# Side-Chain Chemistry at an Antibody Interface with Ferredoxin:Thioredoxin Reductase

## The covered surface

The binder, an antibody Fv, covers a patch of helices and an adjoining loop on ferredoxin:thioredoxin reductase from Spirochaetota. The patch mixes greasy side chains, several acids and an arginine, so shape and charge both matter. Structures and binding outcomes alike are computed; no experiment backs them.

Target sequence: MTDRTEEQTNQFIRKVAEKRGWVPNPDAAFVESLAEGLTVNVNRYGYYLCPCRDGEGNRSDDTDIVCPCAYAAQDIREYGQCFCGLFLSPEKGRDNPEVAQIPERRYRQS

Starting design: VH: EVQLQQSGTVLARPGASVKMSCEASGYTSKFDQMHWVKQRPGQGLEWIGAILPVIGITSYIQKFKGKAKLTAVTSTTSVYMELSSLTNEDSAVYYCTLVRQKHFEIYWGQGTLVTVSA VL: EIVLTQSPVTLSVTPGDSVSLSCRASRDVRNLYHWFQQTSHESPRLLIKYISELMSGIPSRFSGSGSGTDFTLSINSVETEDFGMYFCQQMRQRRSTFGGGTKLEIK

A model of the two together, with the target as the first chain:
């Protein structure tokens, strides 16, 4: 299987943002590093595993943390950013694009 | 030419806590990961955990959850490891490493010796 | 958790001998597998990344090979500076692991 390139990952990021109504983080160096992490993961595991979380290394256990993770929409609504800080709301992207660590939603109980 | 400088030797008593540091110099990316490795005298290497300093996200192997705590003060240049509830089993050299994703490279610090004795 | 088993535990040789060190993984790690050298009183250093890619500045007498779960580090014509510990590491999972190490010592 031919390895994915960082340019292919950058295209994926842009397509996800466009489809979901999000914007990529405007810090180009930050996005470049996350794209590197995503590219390593897709070539290592066969899917775009979140570079900011520990996965199990198989798709069935990692489904909720394949980029964009299952929690991104709720995190962006609540905090303006997803967990990794790769995607922002349009408002946060314009007004205050600085990202910070946000609470992990993956294991929350209600 | 990344260089990692670790803090000096620690002498501690059982039950205490110790906090050690690792500072990167030279060209670094704020997205490089910092890993920590334990080596007891005459023994092999044990991976402890990792931190992505820019966001503060950590990962630990199960054995070290609750024993080790990784933190960062500034984005990619300094990280810390705190070991709690020290026992003789914690006497070891602790290395920090910087794992560069682009052009994959691993840099090692010089190690910090921790000695736990009554 | 992926277990790496290195063999032999100790290998005693004379300078000039050629040797092979084995590392076996409990499951497939693809090419996400590295070799480190540690001589006395020094931090480990990366010798070979991704099974067979020799790091810059490492002598050509070192080479790596393998596939699947069975990996080998070869040293052609051991020199006195080569004595020490050798470790393999897998990074298939982010929570990585090391092999137990092989001590290369002078006979």
């Amino acid at each position: 299987m031919t390895d994915r390139t960082e340019e292919q990952t950058n295209q994926f990021i842009r397509k996800v943002a466009e489809k979901r109504g999000w914007v990529p983080n405007p810090d180009a160096a930050f996005v470049e590093s996350l794209a590197e992490g995503l590219t390593v993961n897709v070539n290592r595991y066969g899917y775009y595993l979140c570079p900011c979380r520990d996965g199990e290394g198989n798709r069935s256990d990692d489904t909720d943390i394949v980029c964009p993770c299952a929690y991104a929409a709720q995190d962006i609504r609540e905090y303006g950013q997803c967990f990794c800080g790769l995607f922002l709301s349009p408002e946060k992207g314009r007004d205050n694009p600085e990202v910070a660590q946000i609470p992990e939603r993956r294991y929350r109980q209600s | 030419e990344v260089q990692l400088q670790q803090s000096g030797t620690v002498l501690a008593r059982p039950g205490a806590s110790v906090k050690m540091s690792c500072e990167a110099s030279g060209y670094t990316s704020k997205f490089d990961q910092m890993h920590w490795v334990k080596q007891r005298p005459g023994q092999g290497l044990e991976w402890i955990g990792a931190i992505l300093p820019v966001i503060g996200i950590t990962s630990y192997i199960q054995k070290f959850k609750g024993k080790a705590k990784l933190t960062a003060v500034t984005s990619t240049t300094s990280v810390y490891m705190e070991l709690s509830s020290l026992t003789n089993e914690d006497s070891a050299v602790y290395y920090c490493t910087l794992v560069r994703q682009k052009h994959f490279e691993i840099y090692w610090g010089q190690g910090t010796l921790v000695t736990v004795s009554a | 958790e992926i277990v790496l088993t290195q063999s032999p535990v100790t290998l005693s040789v004379t300078p000039g001998d050629s040797v092979s060190l084995s590392c076996r993984a409990s499951r497939d790690v693809r090419n996400l597998y590295h070799w480190f050298q540690q001589t006395s009183h020094e931090s480990p250093r990366l010798l070979i990344k991704y099974i067979s890619e020799l790091m810059s500045g490492i002598p050509s007498r070192f080479s790596g090979s393998g596939s699947g779960t069975d990996f080998t580090l070869s040293i052609n014509s051991v020199e006195t500076e080569d004595f020490g510990m050798y470790f393999c590491q897998q990074m298939r999972q982010r929570r990585s692991t090391f092999g137990g190490g092989t001590k290369l010592e002078i006979k």

Numbering runs sequentially along each chain shown. HC and LC mark the binder's heavy and light chains. On the target, helices supply E6, F30, S33, L34, E36, V40 and R44, and the loop runs from P51 to N58. In the starting design, HC CDR-H1 and CDR-H2 lie over F30, S33 and C52, while the light chain reaches R44, Y45 and D54.

## CDR-H2 over F30 and C52

The first variant combines HC S59→R + LC R30→S. HC S59, in CDR-H2, only grazes target D54; LC R30, in CDR-L1, hydrogen-bonds through its side chain to the backbone of target R44. Against the target, this form is predicted to perform worse than the best design so far, which stays unchanged. Neither new side chain settles into a reliable modelled position. The short serine probably cannot span the distance arginine covers, though the paired substitutions hide which one matters.

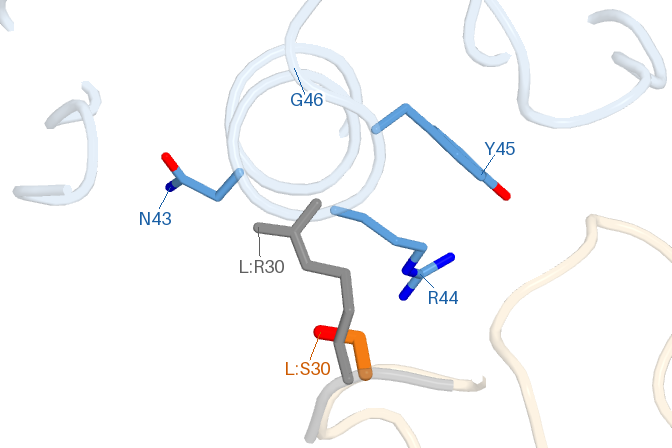
LC R30→S, with the variant laid onto the earlier design's pose: the old side chain is gray, the new one orange, and target residues N43, R44, Y45 and G46 are blue. Dashes in these pictures mark polar contacts in a single prediction; a bond that most other predictions lack is treated as absent in the text.

Next comes HC S29→D + HC I55→T. HC S29, in CDR-H1, lies at the edge of target S33, while HC I55, in CDR-H2, packs against F30, C52 and C84. The predicted binding call is weakened relative to the best design so far, and neither substitution is kept. The model places neither new residue with confidence. Threonine is more polar than isoleucine and probably suits the greasy contact less well, but the aspartate may also contribute.

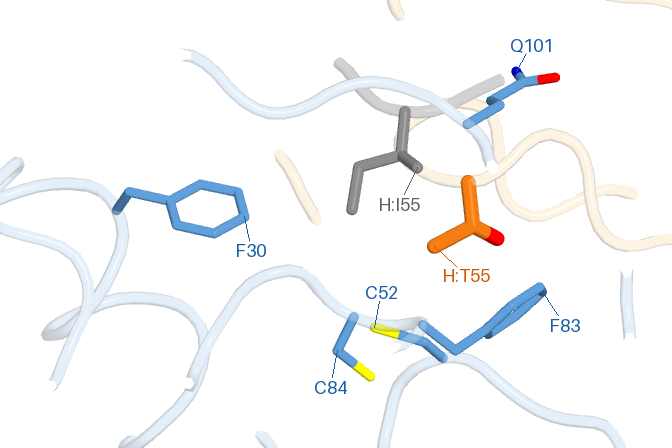
HC I55→T beside target residues F30, C52, F83, C84 and Q101.

HC I55→Y tests the same CDR-H2 position alone, replacing the aliphatic side chain over F30, C52 and C84 with a large aromatic one. With tyrosine in place, the binder is predicted to underperform the best design so far, so isoleucine remains. The new ring has no dependable modelled placement; its size may be too great for the space isoleucine fills.

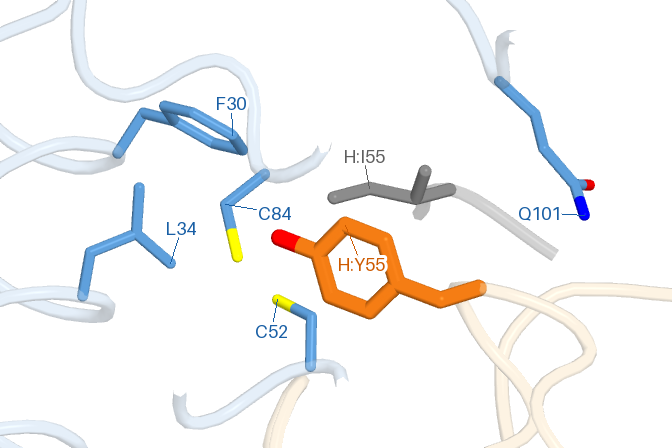
HC I55→Y beside target residues F30, L34, C52, C84 and Q101.

HC I55→D puts a negative charge at that position, again in place of the packing against F30, C52 and C84. Against the target, the variant is predicted to perform worse than the best design so far, and it is set aside. The aspartate's position is not resolved with confidence. A charged group is probably a poor substitute for a greasy one beside F30.

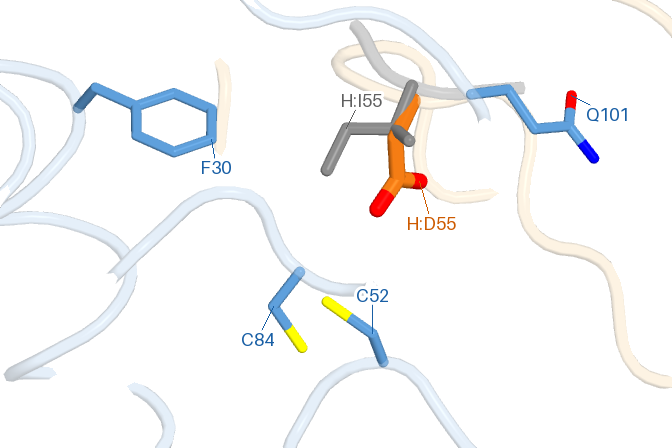
HC I55→D, with the variant laid onto the earlier design's pose, beside target residues F30, C52, C84 and Q101.

## CDR-H3 and its neighbours

HC Q101→S shortens a polar side chain in CDR-H3 that makes no lasting contact with the target. For this variant, predicted affinity falls relative to the best design so far, and glutamine stays. The serine has no trustworthy modelled position either, so the contacts do not explain the loss.

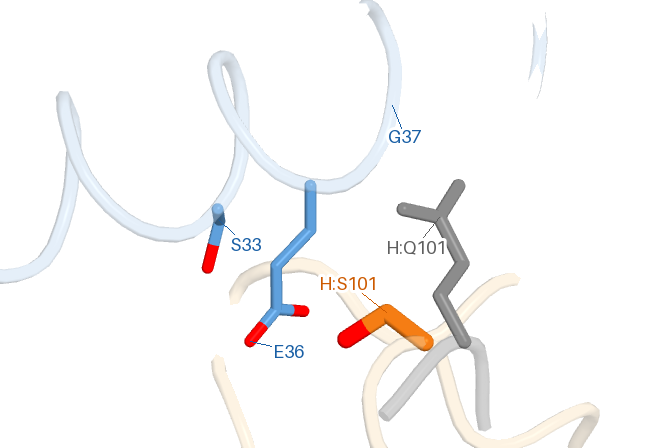
HC Q101→S, with the variant laid onto the earlier design's pose, beside target residues S33, E36 and G37.

HC G56→T + LC L32→I pairs a CDR-H2 position with one in CDR-L1. HC G56 brushes target Q101, and LC L32 packs on target R44. Of the two, the best design so far and this variant, the better predicted binder is neither; the substitutions are not carried forward. HC T56 still only brushes Q101, while LC I32 loses its lasting contact. The L32 packing may therefore matter little, unless the threonine offsets its loss.

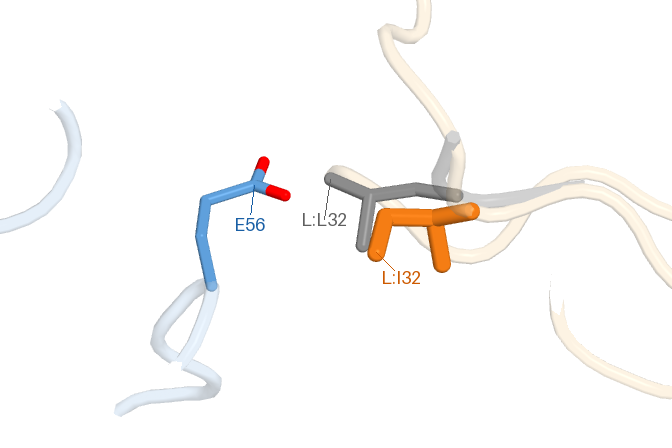
LC L32→I, with the old binder laid onto the new pose, beside target residue E56.

HC Q101→E returns to CDR-H3, exchanging the neutral glutamine, still without a steady partner, for an acid of similar size. Against the target, this form is predicted to perform better than the best design so far, and E101 is carried forward. HC E101 forms a salt bridge with target R44, and elsewhere the LC R94 side chain gains a hydrogen bond to the backbone of P51. The opposite charges at E101 and R44 are the likely benefit.

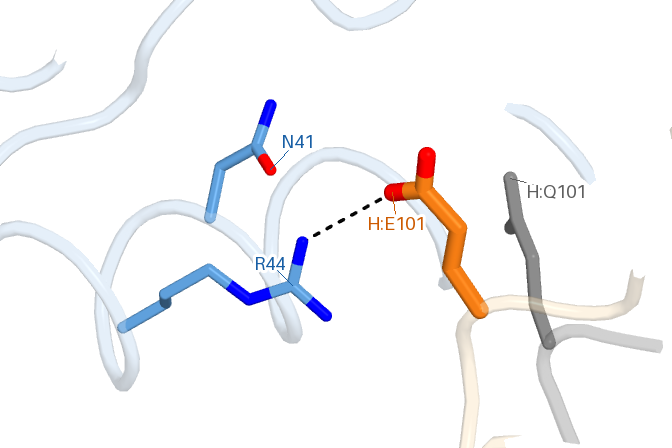
HC Q101→E, with the old binder laid onto the new pose, beside target residues N41 and R44.

HC I57→L + LC R95→K alters CDR-H2 and CDR-L3 together. HC I57 packs on target C52 and F83; LC R95 packs on D54 and forms salt bridges with D54 and E56. The predicted binding call is strongly weakened relative to the best design so far, which is retained. Neither replacement has a confident modelled position. Lysine keeps the positive charge, so charge alone probably does not account for the loss, and the pair does not show which substitution causes it.

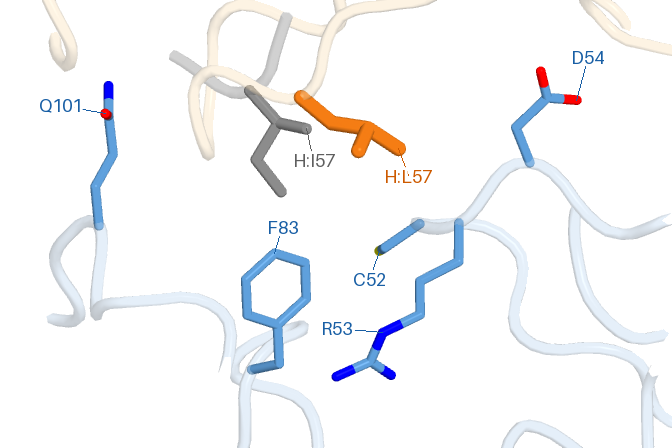
HC I57→L beside target residues C52, R53, D54, F83 and Q101.

HC L52→T + HC K102→I changes CDR-H2 and CDR-H3. HC L52 sits at the margin of target P51, whereas HC K102 forms a salt bridge with E6 and packs on E36 and V40. With both substitutions in place, the binder is predicted to underperform the best design so far by a wide margin, and neither is kept. Their modelled positions are uncertain. Isoleucine cannot replace lysine's charge pairing with E6, a plausible cause, but the L52 change is not separated from it.

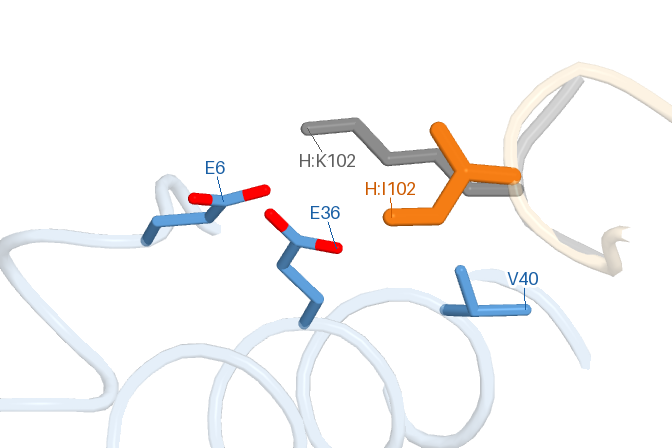
HC K102→I, with the variant laid onto the earlier design's pose, beside target residues E6, E36 and V40.

## The light chain around the P51–N58 loop

LC R94→T acts alone in CDR-L3. The arginine side chain hydrogen-bonds to the backbone of P51 and forms a salt bridge with target D54. Against the target, the variant is predicted to perform far worse than the best design so far, so R94 stays. The threonine cannot be placed reliably, but it carries no positive charge to pair with D54, which probably contributes to the loss.

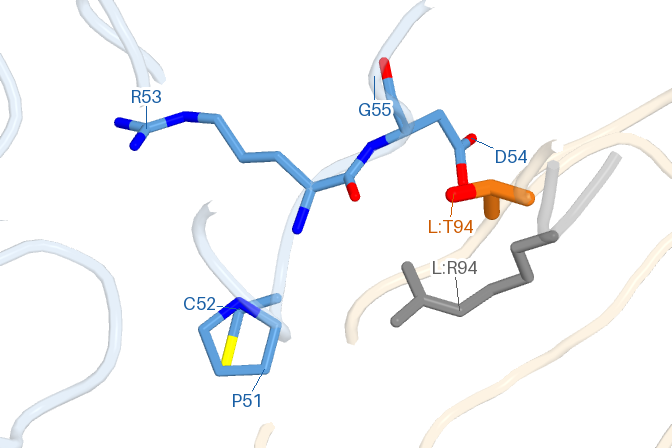
LC R94→T, with the variant laid onto the earlier design's pose, beside target residues P51, C52, R53, D54 and G55.

LC Q93→T alters the neighbouring CDR-L3 residue, whose glutamine side chain hydrogen-bonds to the backbone of target G55 and E56. For this variant, predicted affinity rises relative to the best design so far, and T93 is carried forward. The threonine packs on E56 instead, while HC F31 loses its packing on C52. The smaller side chain may fit this loop more easily, but the contacts alone do not explain the gain.

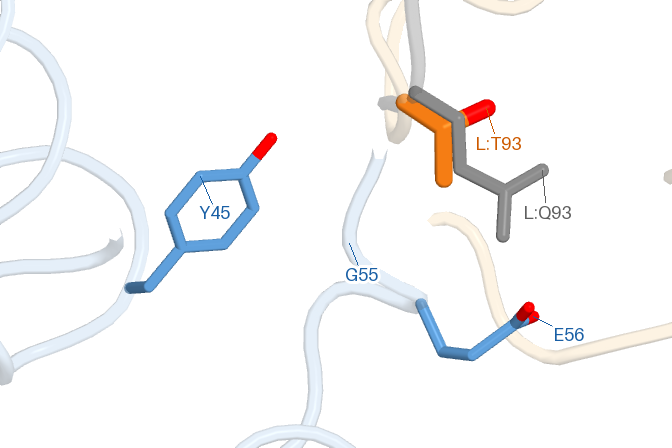
LC Q93→T beside target residues Y45, G55 and E56.

LC R27→Q + LC R92→S removes two arginines. LC R27, in CDR-L1, forms a salt bridge with target E56; LC R92, in CDR-L3, hydrogen-bonds through its backbone to Y45 and through its side chain to the backbone of G57. Of the two, the best design so far and this variant, the better predicted binder is clearly the former, and both arginines remain. The new side chains lack confident placements. Losing positive charge opposite E56 is a likely cost, though the two substitutions cannot be separated.

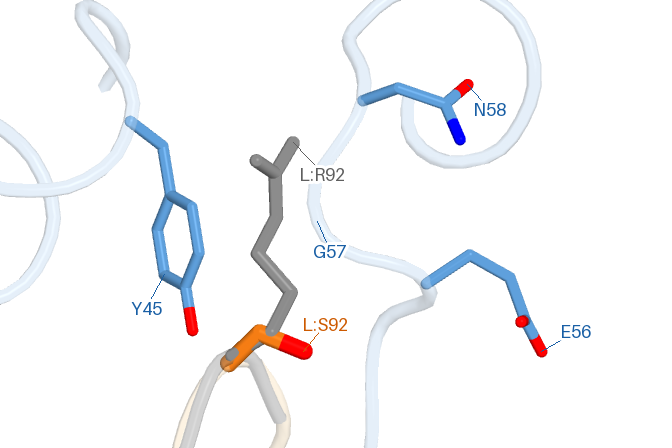
LC R92→S, with the variant laid onto the earlier design's pose, beside target residues Y45, E56, G57 and N58.

## CDR-H1 at the helix, with CDR-L3 and CDR-H3

HC K30→S + LC I51→A changes CDR-H1 and CDR-L2. HC K30 makes only marginal contact with target S33, and LC I51 has no lasting target contact. Against the target, this form is predicted to perform better than the best design so far, and both substitutions are carried forward. HC S30 hydrogen-bonds to E36; LC A51 still makes no steady contact. The small polar serine may suit the helix, but the contribution of A51 is not isolated.

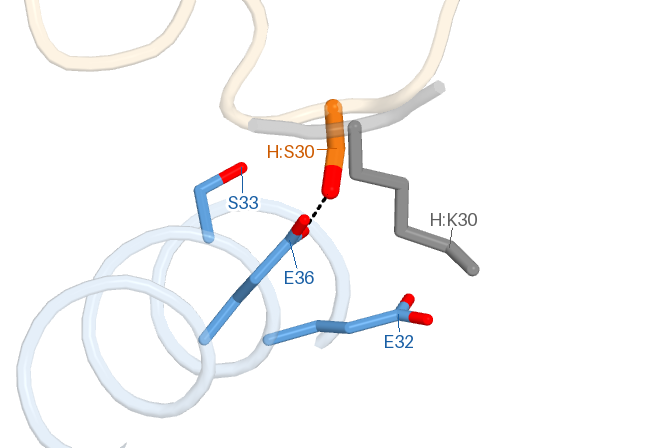
HC K30→S beside target residues E32, S33 and E36.

LC R30→K + LC R94→K keeps positive charge at both positions. LC R30 hydrogen-bonds through its side chain to the backbone of target R44; LC R94 does the same to P51 and also forms a salt bridge with D54. The predicted binding call is weakened relative to the best design so far, and both arginines stay. LC K30 has no lasting contact, and LC K94 only skims P51 through D54. In CDR-H1, S30 gains a hydrogen bond to S33, and F31 shifts its packing from G37 to S33; HC I55 loses L34. Lysine probably cannot reproduce arginine's contacts here, though neither substitution is tested alone.

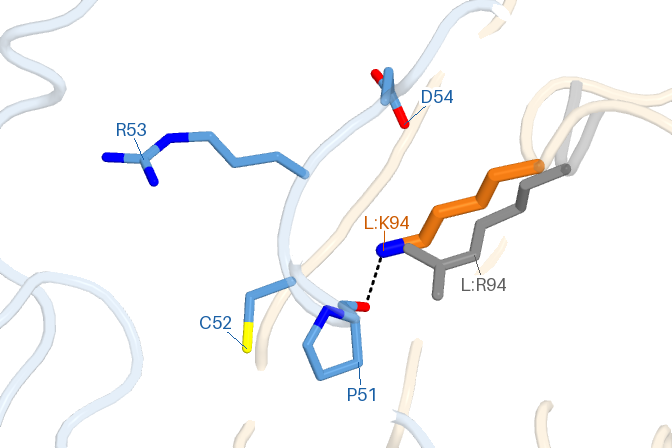
LC R94→K beside target residues P51, C52, R53 and D54.

LC R94→T is repeated in the updated background, where arginine again bonds to the P51 backbone and pairs with D54. With threonine in place, the binder is predicted to underperform the best design so far, and R94 is retained. This time the threonine has a defined position: its side chain hydrogen-bonds to D54 and the G55 backbone, and its own backbone also bonds to that of G55. HC F31 gains S33 and LC R92 gains packing on G57, while HC I55 loses L34. These neutral contacts probably do not make up for the missing salt bridge.

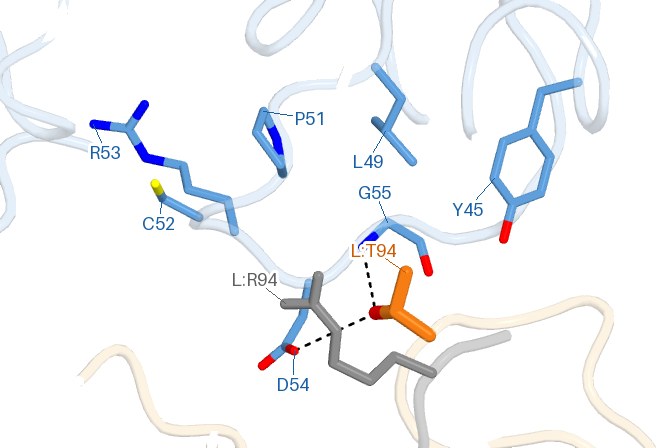
LC R94→T beside target residues Y45, L49, P51, C52, R53, D54 and G55.

HC E101→Q restores the neutral CDR-H3 side chain, removing the acid that forms a salt bridge with target R44. Against the target, the variant is predicted to perform worse than the best design so far, so E101 stays. HC Q101 packs on V40 and hydrogen-bonds to R44 through its backbone, and HC S30 gains a hydrogen bond to S33. The lost charge pairing is the likeliest reason, in keeping with the earlier Q101→E result.

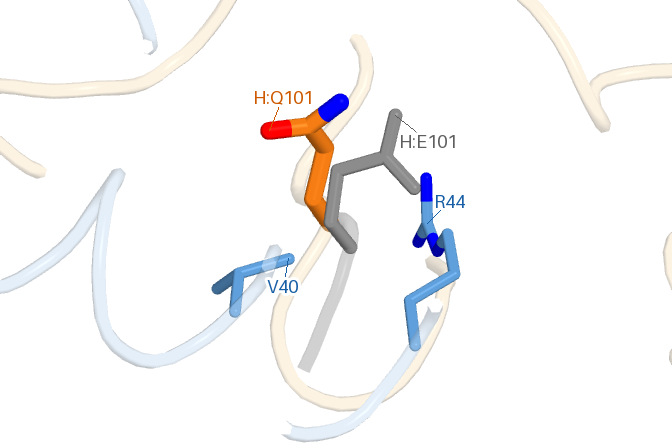
HC E101→Q beside target residues V40 and R44.

HC S30→T + HC F31→Y changes adjacent CDR-H1 residues. HC S30 hydrogen-bonds to target E36, and HC F31 packs on E36, G37 and P51. For this variant, predicted affinity rises relative to the best design so far, and both substitutions are carried forward. HC T30 packs on S33 and hydrogen-bonds to it through its backbone, while its side chain bonds to the S33 backbone. HC Y31 keeps its earlier packing and adds S33. The extra contact around S33 may help, but the two contributions remain unseparated.

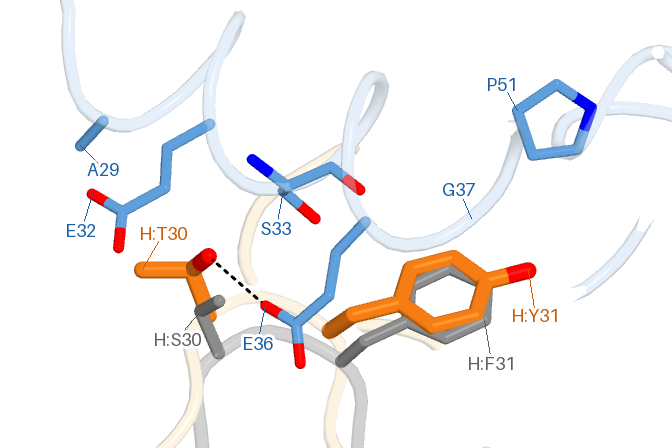
HC S30→T and HC F31→Y beside target residues A29, E32, S33, E36, G37 and P51.

HC V54→L + LC R94→T joins CDR-H2 to CDR-L3. HC V54 packs on target S33; LC R94 bonds to the P51 backbone and forms its salt bridge with D54. Of the two, the best design so far and this variant, the better predicted binder is the former by a wide margin, and neither substitution is kept. HC L54 is left with a marginal S33 contact, while LC T94 bonds to D54 and G55. The side chains of HC T30 and LC R27 lose their hydrogen bonds to the backbones of S33 and E56, respectively. Loss of positive charge at LC 94 is a probable factor; the effect of L54 is not isolated.

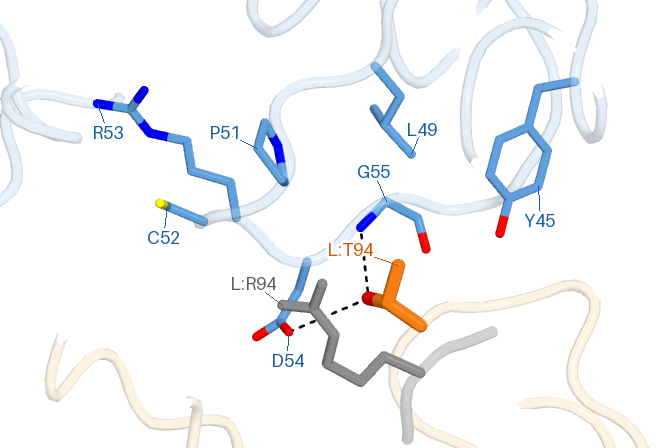
LC R94→T, from the variant that also carries HC V54→L, beside target residues Y45, L49, P51, C52, R53, D54 and G55.

## The final design

The overall best design carries HC K30→T, HC F31→Y, HC Q101→E, LC I51→A and LC Q93→T. It is predicted to bind far better than the starting design, with a confidently modelled interface.

Final design: VH: EVQLQQSGTVLARPGASVKMSCEASGYTSTYDQMHWVKQRPGQGLEWIGAILPVIGITSYIQKFKGKAKLTAVTSTTSVYMELSSLTNEDSAVYYCTLVREKHFEIYWGQGTLVTVSA VL: EIVLTQSPVTLSVTPGDSVSLSCRASRDVRNLYHWFQQTSHESPRLLIKYASELMSGIPSRFSGSGSGTDFTLSINSVETEDFGMYFCQQMRTRRSTFGGGTKLEIK

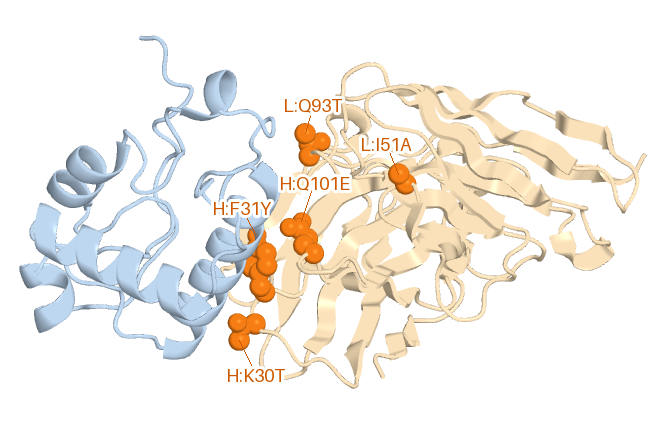
The whole final complex, with the target pale blue, the binder pale orange, and the side chains that differ from the start shown as orange spheres.

## What this target wants from a binder

The predictions favor a greasy centre ringed by matched charges. HC 55 wants an aliphatic side chain against F30 and L34: isoleucine is preferred over tyrosine and aspartate, each tested alone, and the threonine result agrees despite its partner substitution. Keeping isoleucine at HC 57 and valine at HC 54 is prudent, but less certain, because leucine was tried at each only alongside another change.

Charge matters most clearly at two positions. HC 101 wants an acid facing R44: glutamate is favored over glutamine in both directions. LC 94 wants arginine facing D54 and the P51 backbone; threonine is disfavored every time, twice on its own, and lysine also looks inadequate, though it was tried only in a pair. Arginines at LC 27, 92 and 95, and lysine at HC 102, have suitable acidic or backbone partners and are worth keeping, although paired changes blur their individual value.

Around S33 and E36, CDR-H1 appears to favor threonine at HC 30 and tyrosine at HC 31, a pairing whose shares remain unknown. LC 93 favors threonine over glutamine beside E56. The main things to avoid are polar, charged or oversized replacements at HC 55, and the loss of charges that already face an opposite partner.